Changing a minibinder against an AbiEi family antitoxin domain

The target is a type IV toxin-antitoxin system AbiEi family antitoxin domain-containing protein from the Terrabacteria group, or possibly one domain of it.

Target sequence: MEYENKILKLFKNGYLTTKDVTDNNIPRTYLTKLMKENKIERVSRGVYIKKNELVDEFVILQSKSKNAIYSNTTALYLHGFSNRIPIKYDITINSGYNGSLQKEDNVNLFYTKRELLDLGVINYKLDSGNIIRVYDLDKTICDIIKNKRKIDAEIFNKTIREYFYSKKKNTLKLYEYAKKMNIYNKVRDTFEVFG

Starting binder sequence: MKNKLRVYRANLSDENGTTYTVKVYVLNGEFITVLVEGDGDLPLSIINAIKKILEKNFPDYEFAFAIRNIRSKNGKYVYYLFAYRKKKKQ

Predicted starting complex, target first:
Amino acid sequence: MEYENKILKLFKNGYLTTKDVTDNNIPRTYLTKLMKENKIERVSRGVYIKKNELVDEFVILQSKSKNAIYSNTTALYLHGFSNRIPIKYDITINSGYNGSLQKEDNVNLFYTKRELLDLGVINYKLDSGNIIRVYDLDKTICDIIKNKRKIDAEIFNKTIREYFYSKKKNTLKLYEYAKKMNIYNKVRDTFEVFG
Amino acid sequence: MKNKLRVYRANLSDENGTTYTVKVYVLNGEFITVLVEGDGDLPLSIINAIKKILEKNFPDYEFAFAIRNIRSKNGKYVYYLFAYRKKKKQ
Repeated sequence: MEYENKILKLFKNGYLTTKDVTDNNIPRTYLTKLMKENKIERVSRGVYIKKNELVDEFVILQSKSKNAIYSNTTALYLHGFSNRIPIKYDITINSGYNGSLQKEDNVNLFYTKRELLDLGVINYKLDSGNIIRVYDLDKTICDIIKNKRKIDAEIFNKTIREYFYSKKKNTLKLYEYAKKMNIYNKVRDTFEVFG
Repeated sequence: MKNKLRVYRANLSDENGTTYTVKVYVLNGEFITVLVEGDGDLPLSIINAIKKILEKNFPDYEFAFAIRNIRSKNGKYVYYLFAYRKKKKQ
């Protein structure tokens, strides 16, 4: 009763983690009780949403794997670097992933080594107040350059030009990421045309 | 950033435990449409639940319920809500 109401108040814009519950010294059995009462739903391991409430699709898709990071054109969009509304969500995930994100009609998966997966990851606050994981702008540009063959040439060229002139760019981070991704020369060559 | 699209989901359950996925599309902060995916006809309880969700989240709109198109897609029906308008200023 008291604990059930406390859990419902802990929801951050429609979702809650098991960690949120245990950090507040609430027995996890109350999560099971709220599910039996049809008040919350488990959407992935350790992640819950309220029933009958709207949840941002960014939150739902990423909840399907802790290794899912928004990338490429979705990250460009989130950083304000695109004049196009993406039709699909671009998600980078670990090599060897086999799970429910592969079955999502509106998701494009990009695979990377586990060692590189967390490179440049930031927390991004949606207008809904939810926090999602996305690559920062400079890492996103490195990914765009790495994936050039998979990206529309017009979108690619416009993105590179807009980044070059952007006040948001961090050239030190850009080349630091490029080195770790073994694409330093490719990134350098891409930007030499402006110099 | 113009043309900011957001898609929201809600999961609804009817009296028999059947689950329906509701997707709400919002462009630049304005309601655009709602899609419902399910395996058959929508029960009245689900229709009313959708209306309550929409009225709660988009108080500037008046919703008159209507099912416009029923389509089978991979063995599932897709429903649209088309009867809505933005409220006039008082």

Every structure here is computed, and every statement about binding is inferred from those structures rather than measured.

1. What happens when the starting binder receives Met1His, Ala10Val, Ile53Thr and Asn57Phe together? Prediction: The mutant ranks far lower, so the starting binder remains the working design. Ala10 in the first strand and Ile53 and Asn57 in the helix originally all lie against the target's Leu54, while Met1 has no lasting contact. The mutant cannot be placed reliably on the target. Reshaping the surface around Leu54 may be responsible, but no change is tested alone.

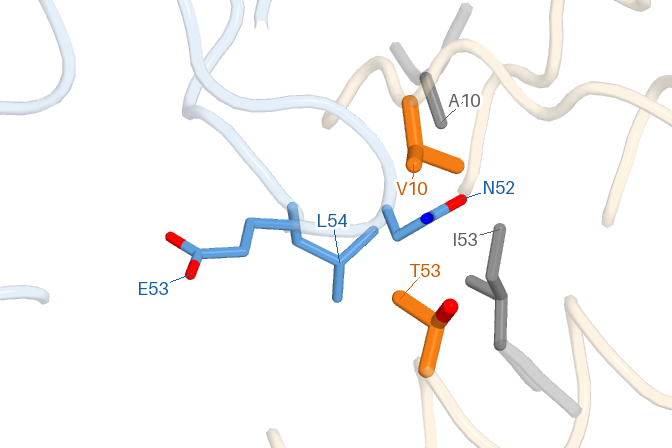
Ala10Val and Ile53Thr beside the target's Asn52, Glu53 and Leu54, with old side chains gray, new ones orange and target residues blue. Dashes in these pictures mark polar contacts in a single prediction; the text counts only contacts that most of the models share.

2. How does Ser13Val, in the binder's first strand, affect binding? Prediction: It is expected to reduce affinity and is dropped. Serine forms a hydrogen bond with the target's Lys51, whereas the mutant has no dependable bound position. Valine lacks the hydroxyl and branches close to the backbone, and either difference could matter.

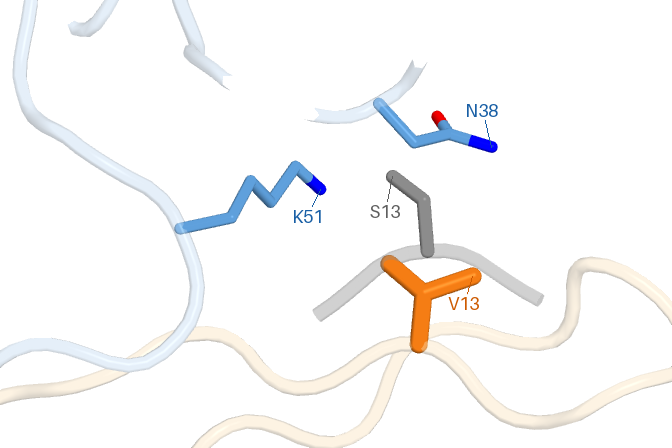
Ser13Val with the target's Asn38 and Lys51.

3. Where does Leu12Ala, one position earlier in that strand, rank? Prediction: It comes out about level with the working design and is not kept. Leucine rests against the target's Asn52, which the shorter alanine only grazes. That contact seems to contribute little.

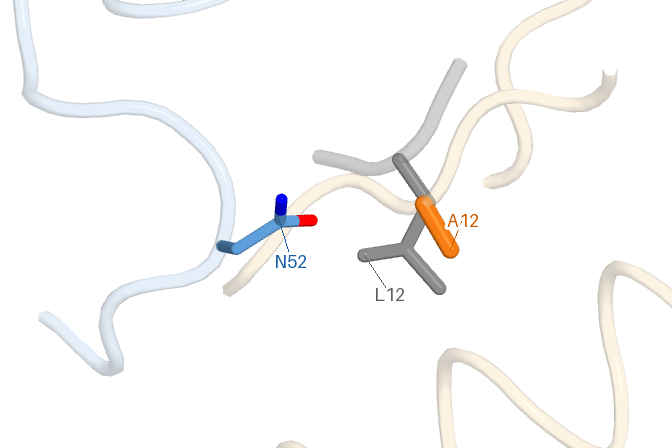
Leu12Ala next to the target's Asn52.

4. What follows from Asn3Glu in the binder's opening loop? Prediction: Expected affinity is essentially unchanged, and Asn3 stays. Both side chains just brush the target's Tyr77 and Ile85, so the added negative charge has no evident partner. The binder's Arg6 gains contact with the target's Phe58, without apparent benefit.

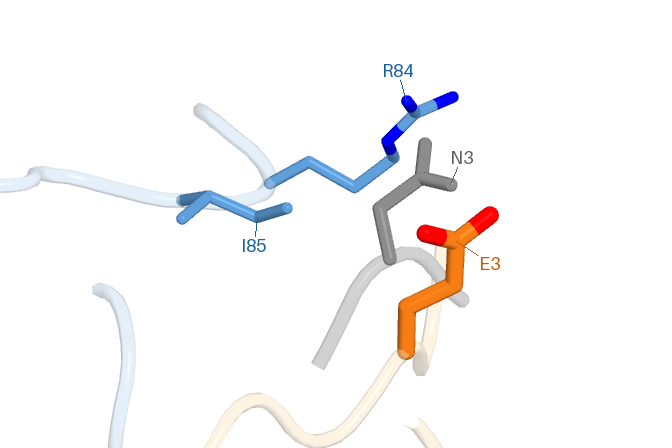
Asn3Glu near the target's Arg84 and Ile85.

5. How does Leu5His, early in the first strand, fare? Prediction: This mutant ranks lower and is set aside. Leu5 lies against the target's Ile85, and its backbone forms a hydrogen bond with the target's Tyr77. With histidine, the modelled arrangement becomes uncertain. A polar ring is probably a poorer partner than leucine for the hydrocarbon side chain of isoleucine.

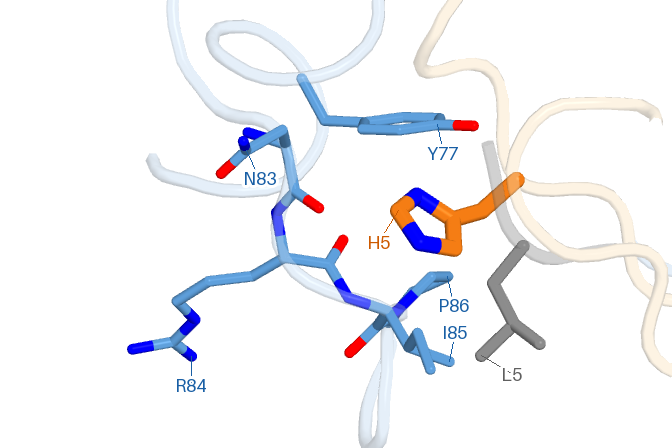
Leu5His with the target's Tyr77, Asn83, Arg84, Ile85 and Pro86.

6. What does Lys23Arg do in the binder's second strand? Prediction: The change is expected to enhance affinity, and the mutant becomes the working design. Both lysine and arginine form a salt bridge with the target's Glu57. Elsewhere, the binder's Asn11 sits less closely against the target's Glu41. These contacts do not explain the gain, although arginine's longer reach and broad charged group may suit the acidic surface better.

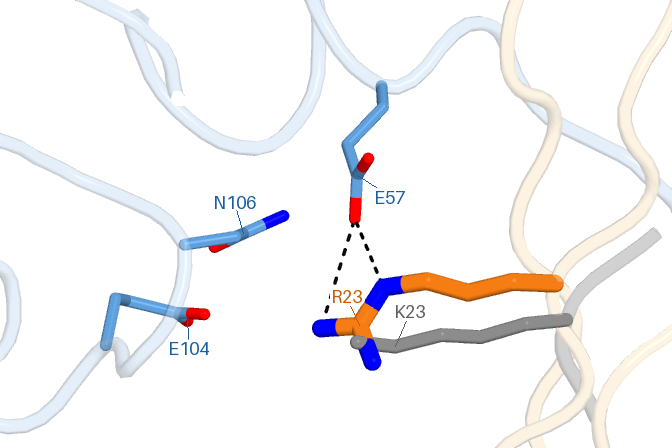
Lys23Arg with the target's Glu57, Glu104 and Asn106.

7. With Arg23 in place, what is the effect of Tyr77Arg in the binder's fifth strand? Prediction: The ranking hardly moves, and the binder keeps its tyrosine. Neither residue holds a lasting contact with the target, which probably explains why exchanging an aromatic ring for a positive charge matters so little.

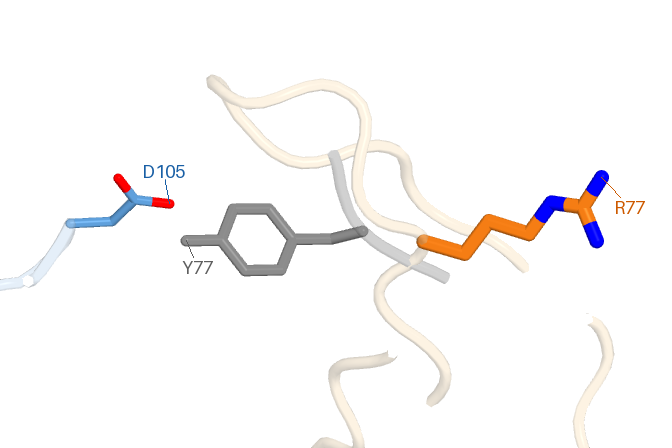
The binder's Tyr77Arg with the target's Asp105.

8. How does Asn11Ala, in the first strand, compare with the working design? Prediction: It ranks higher and is carried forward alongside Arg23. Asparagine forms a hydrogen bond with the target's Glu41, and alanine replaces this with simple close contact. The backbone hydrogen bond to the target's Asn52 persists, while the binder's Met1 loses touch with the target's Gly80. Polar groups must shed water to pair up, so the amide's bond may be worth less here than nonpolar contact.

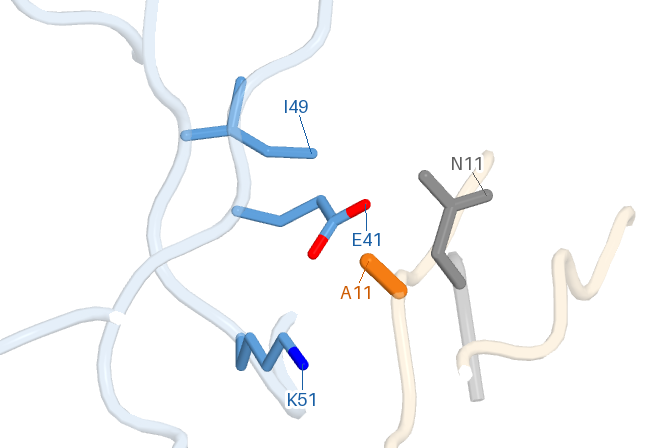
Asn11Ala with the target's Glu41, Ile49 and Lys51.

9. What comes of Ser13Thr in the same strand? Prediction: Affinity is expected to fall, so serine stays. Threonine keeps the hydrogen bond to the target's Lys51, and the binder's Phe58 gains contact with the target's Leu54, so the contacts give no clear cause. Threonine and valine both branch next to the backbone, which suggests that this shape fits position 13 poorly, with or without a hydroxyl.

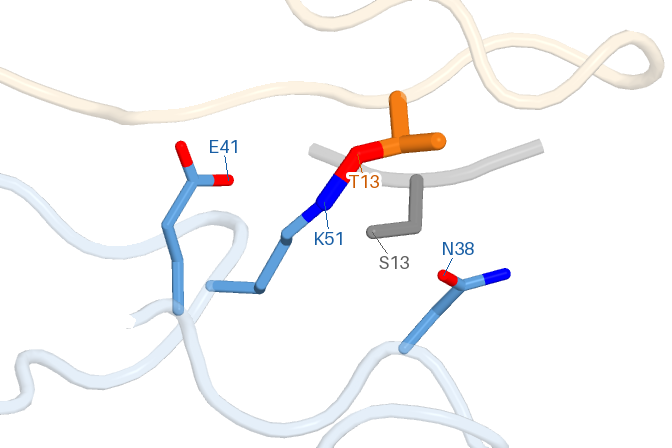
Ser13Thr with the target's Asn38, Glu41 and Lys51.

10. How does the binder respond to Lys4Asp, Arg9Met, Ala10Gly and Leu27Glu combined? Prediction: The mutant ranks lower, and none of these changes is retained. In the opening loop, Lys4's salt bridge with the target's Asp127 gives way to two negative charges close together. Met9 preserves the backbone hydrogen bond to the target's Val55 and the contact with its Glu57 and Ile60, but loses arginine's salt bridges to Glu57 and Glu104. Gly10 only skims the target's Leu54, against which alanine rests.

There are gains as well: the binder's Glu27 moves up against the target's Ile85, Asn3 meets Asn83, Arg6 pairs with Asp56, and Phe58 reaches Leu54. Poorer charge matching plausibly outweighs them, though the individual effects cannot be separated.

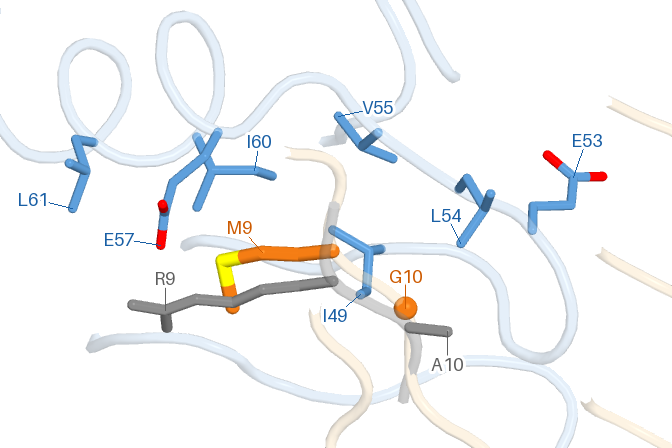
Arg9Met and Ala10Gly with target residues including Leu54, Val55, Glu57 and Ile60.

11. What does Leu12Ala do now that the binder carries Arg23 and Ala11? Prediction: Expected affinity stays about the same, and leucine remains. Position 12 loses its contact with the target's Asn52, and the binder's Ser13 loses its hydrogen bond to the target's Lys51. Meanwhile, the binder's Arg6 gains a salt bridge with the target's Asp56. Either the lost contacts are minor or the new one offsets them.

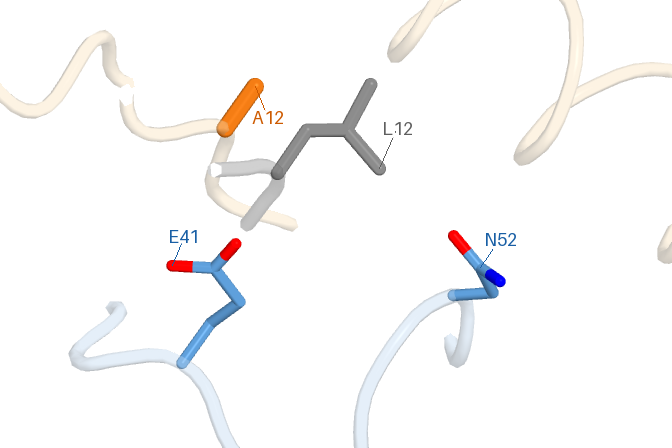
Leu12Ala with the target's Glu41 and Asn52.

12. Where does a mutant with Ala11Tyr, Tyr25Phe, Ala49Lys and Phe82Lys stand? Prediction: It ranks higher and becomes the working design, with all four changes. Alanine at position 11 lies against the target's Glu41, whereas the tyrosine also reaches Val43 and Lys51 and keeps the backbone hydrogen bond to Asn52. The binder's Arg23 gains contact with the target's Asn106. Positions 25, 49 and 82 have no lasting target contact before or after. The ring's broader contact surface is a plausible source of the gain, but the other changes could act through the binder's fold, so the credit belongs to the set.

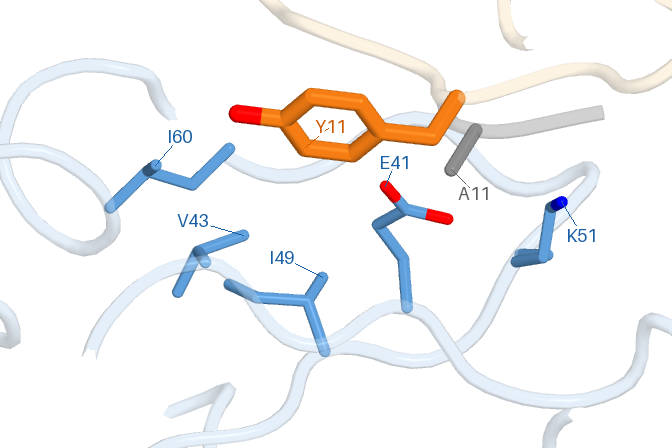
Ala11Tyr with the target's Glu41, Val43, Ile49, Lys51 and Ile60.

13. What effect does Leu5Phe have in the first strand? Prediction: The mutant roughly ties with the working design and is not adopted. Phenylalanine preserves the backbone hydrogen bond to the target's Tyr77 and the contact with Ile85, and it also reaches Pro86. The binder's Arg23 loses its close fit against the target's Asn106. Taken with the histidine result, this suggests that nonpolar character matters more at position 5 than exact shape.

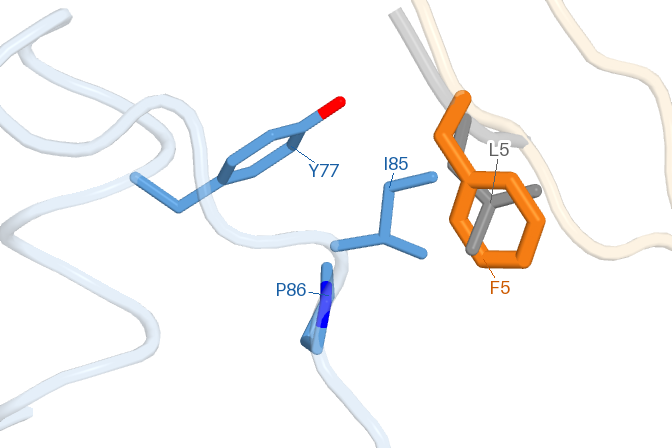
Leu5Phe with the target's Tyr77, Ile85 and Pro86.

14. How does the charge reversal Lys52Glu in the binder's helix fare? Prediction: No appreciable shift in affinity is expected, and lysine is kept. Neither side chain engages the target steadily, so charge here appears unimportant. The binder's Arg23 again slips from the target's Asn106 at no evident cost.

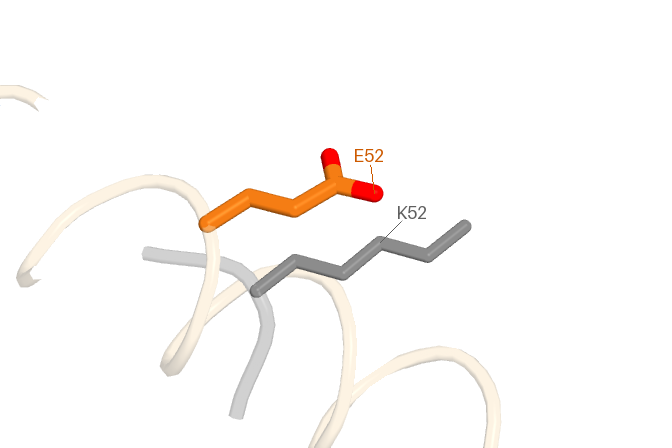
Lys52Glu, with no target residue near enough to be drawn.

15. What results from combining Leu5Gln, Tyr8Ile, Arg9Tyr and Ile53Val? Prediction: These changes are expected to reduce affinity greatly and are discarded. In the working design, Leu5 meets the target's Ile85, Tyr8 covers its Leu54, Val55 and Asp56, and Ile53 rests against its Asn52 and Leu54. Arg9 forms salt bridges with the target's Glu57 and Glu104, despite lying near the like charge of Lys64. No trustworthy complex emerges for the mutant. Losing nonpolar surface and a paired charge together is a likely cause, but no single change can be blamed.

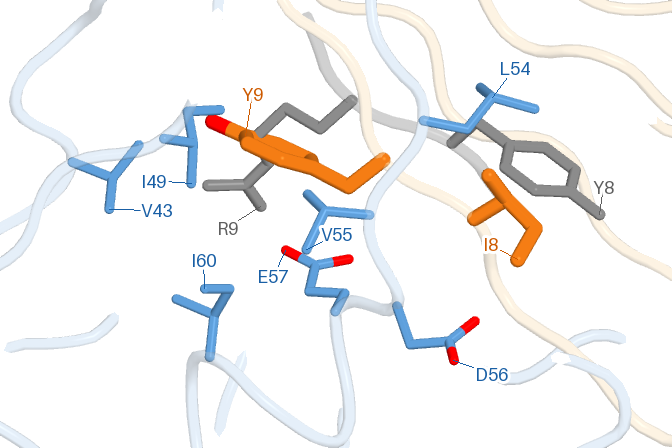
Arg9Tyr and Tyr8Ile with target residues including Leu54, Val55, Asp56, Glu57 and Ile60.

The best design overall is mutant 12, which differs from the start by Asn11Tyr, Lys23Arg, Tyr25Phe, Ala49Lys and Phe82Lys. It ranks far higher than the starting binder, and its interface is predicted with confidence.

Final binder sequence: MKNKLRVYRAYLSDENGTTYTVRVFVLNGEFITVLVEGDGDLPLSIINKIKKILEKNFPDYEFAFAIRNIRSKNGKYVYYLKAYRKKKKQ

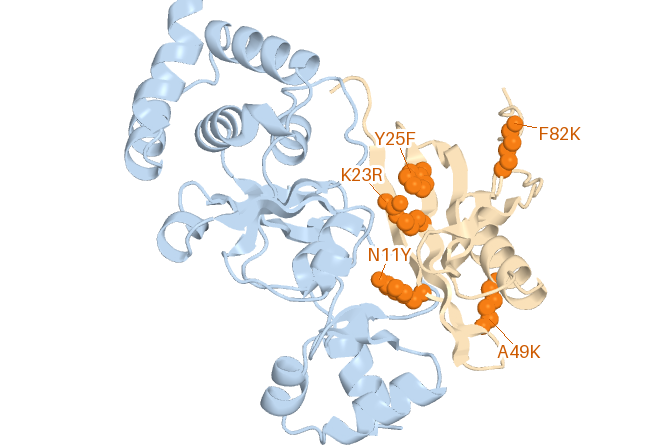
The whole final complex, with the target pale blue, the binder pale orange and side chains that differ from the start as orange spheres.

The predictions favor a binder whose first strand runs along the target, with backbone hydrogen bonds from positions 7, 9 and 11 to the target's Glu57, Val55 and Asn52. They favor keeping the binder's Tyr8, Val24, Ile53 and Asn57 around the target's Leu54, with alanine at position 10, although none of these is tested alone. Position 5 does best with a nonpolar leucine or phenylalanine against the target's Ile85. At position 11, alanine ranks above asparagine, and tyrosine belongs to the best combination. Position 13 prefers the small, unbranched serine.

Positive side chains match the target's acidic residues in the final model: Lys4 and Arg6 pair with Asp127, Arg9 with Glu57 and Glu104, and Arg23 with Glu57. Arg23 ranks above lysine and also forms a hydrogen bond with the target's Asn106. The single changes tried at binder positions 3, 12, 52 and 77 make little difference. The predictions argue against a polar residue at position 5, valine or threonine at position 13, and combinations that remove the charges at positions 4 and 9 or reshape the surface around the target's Leu54.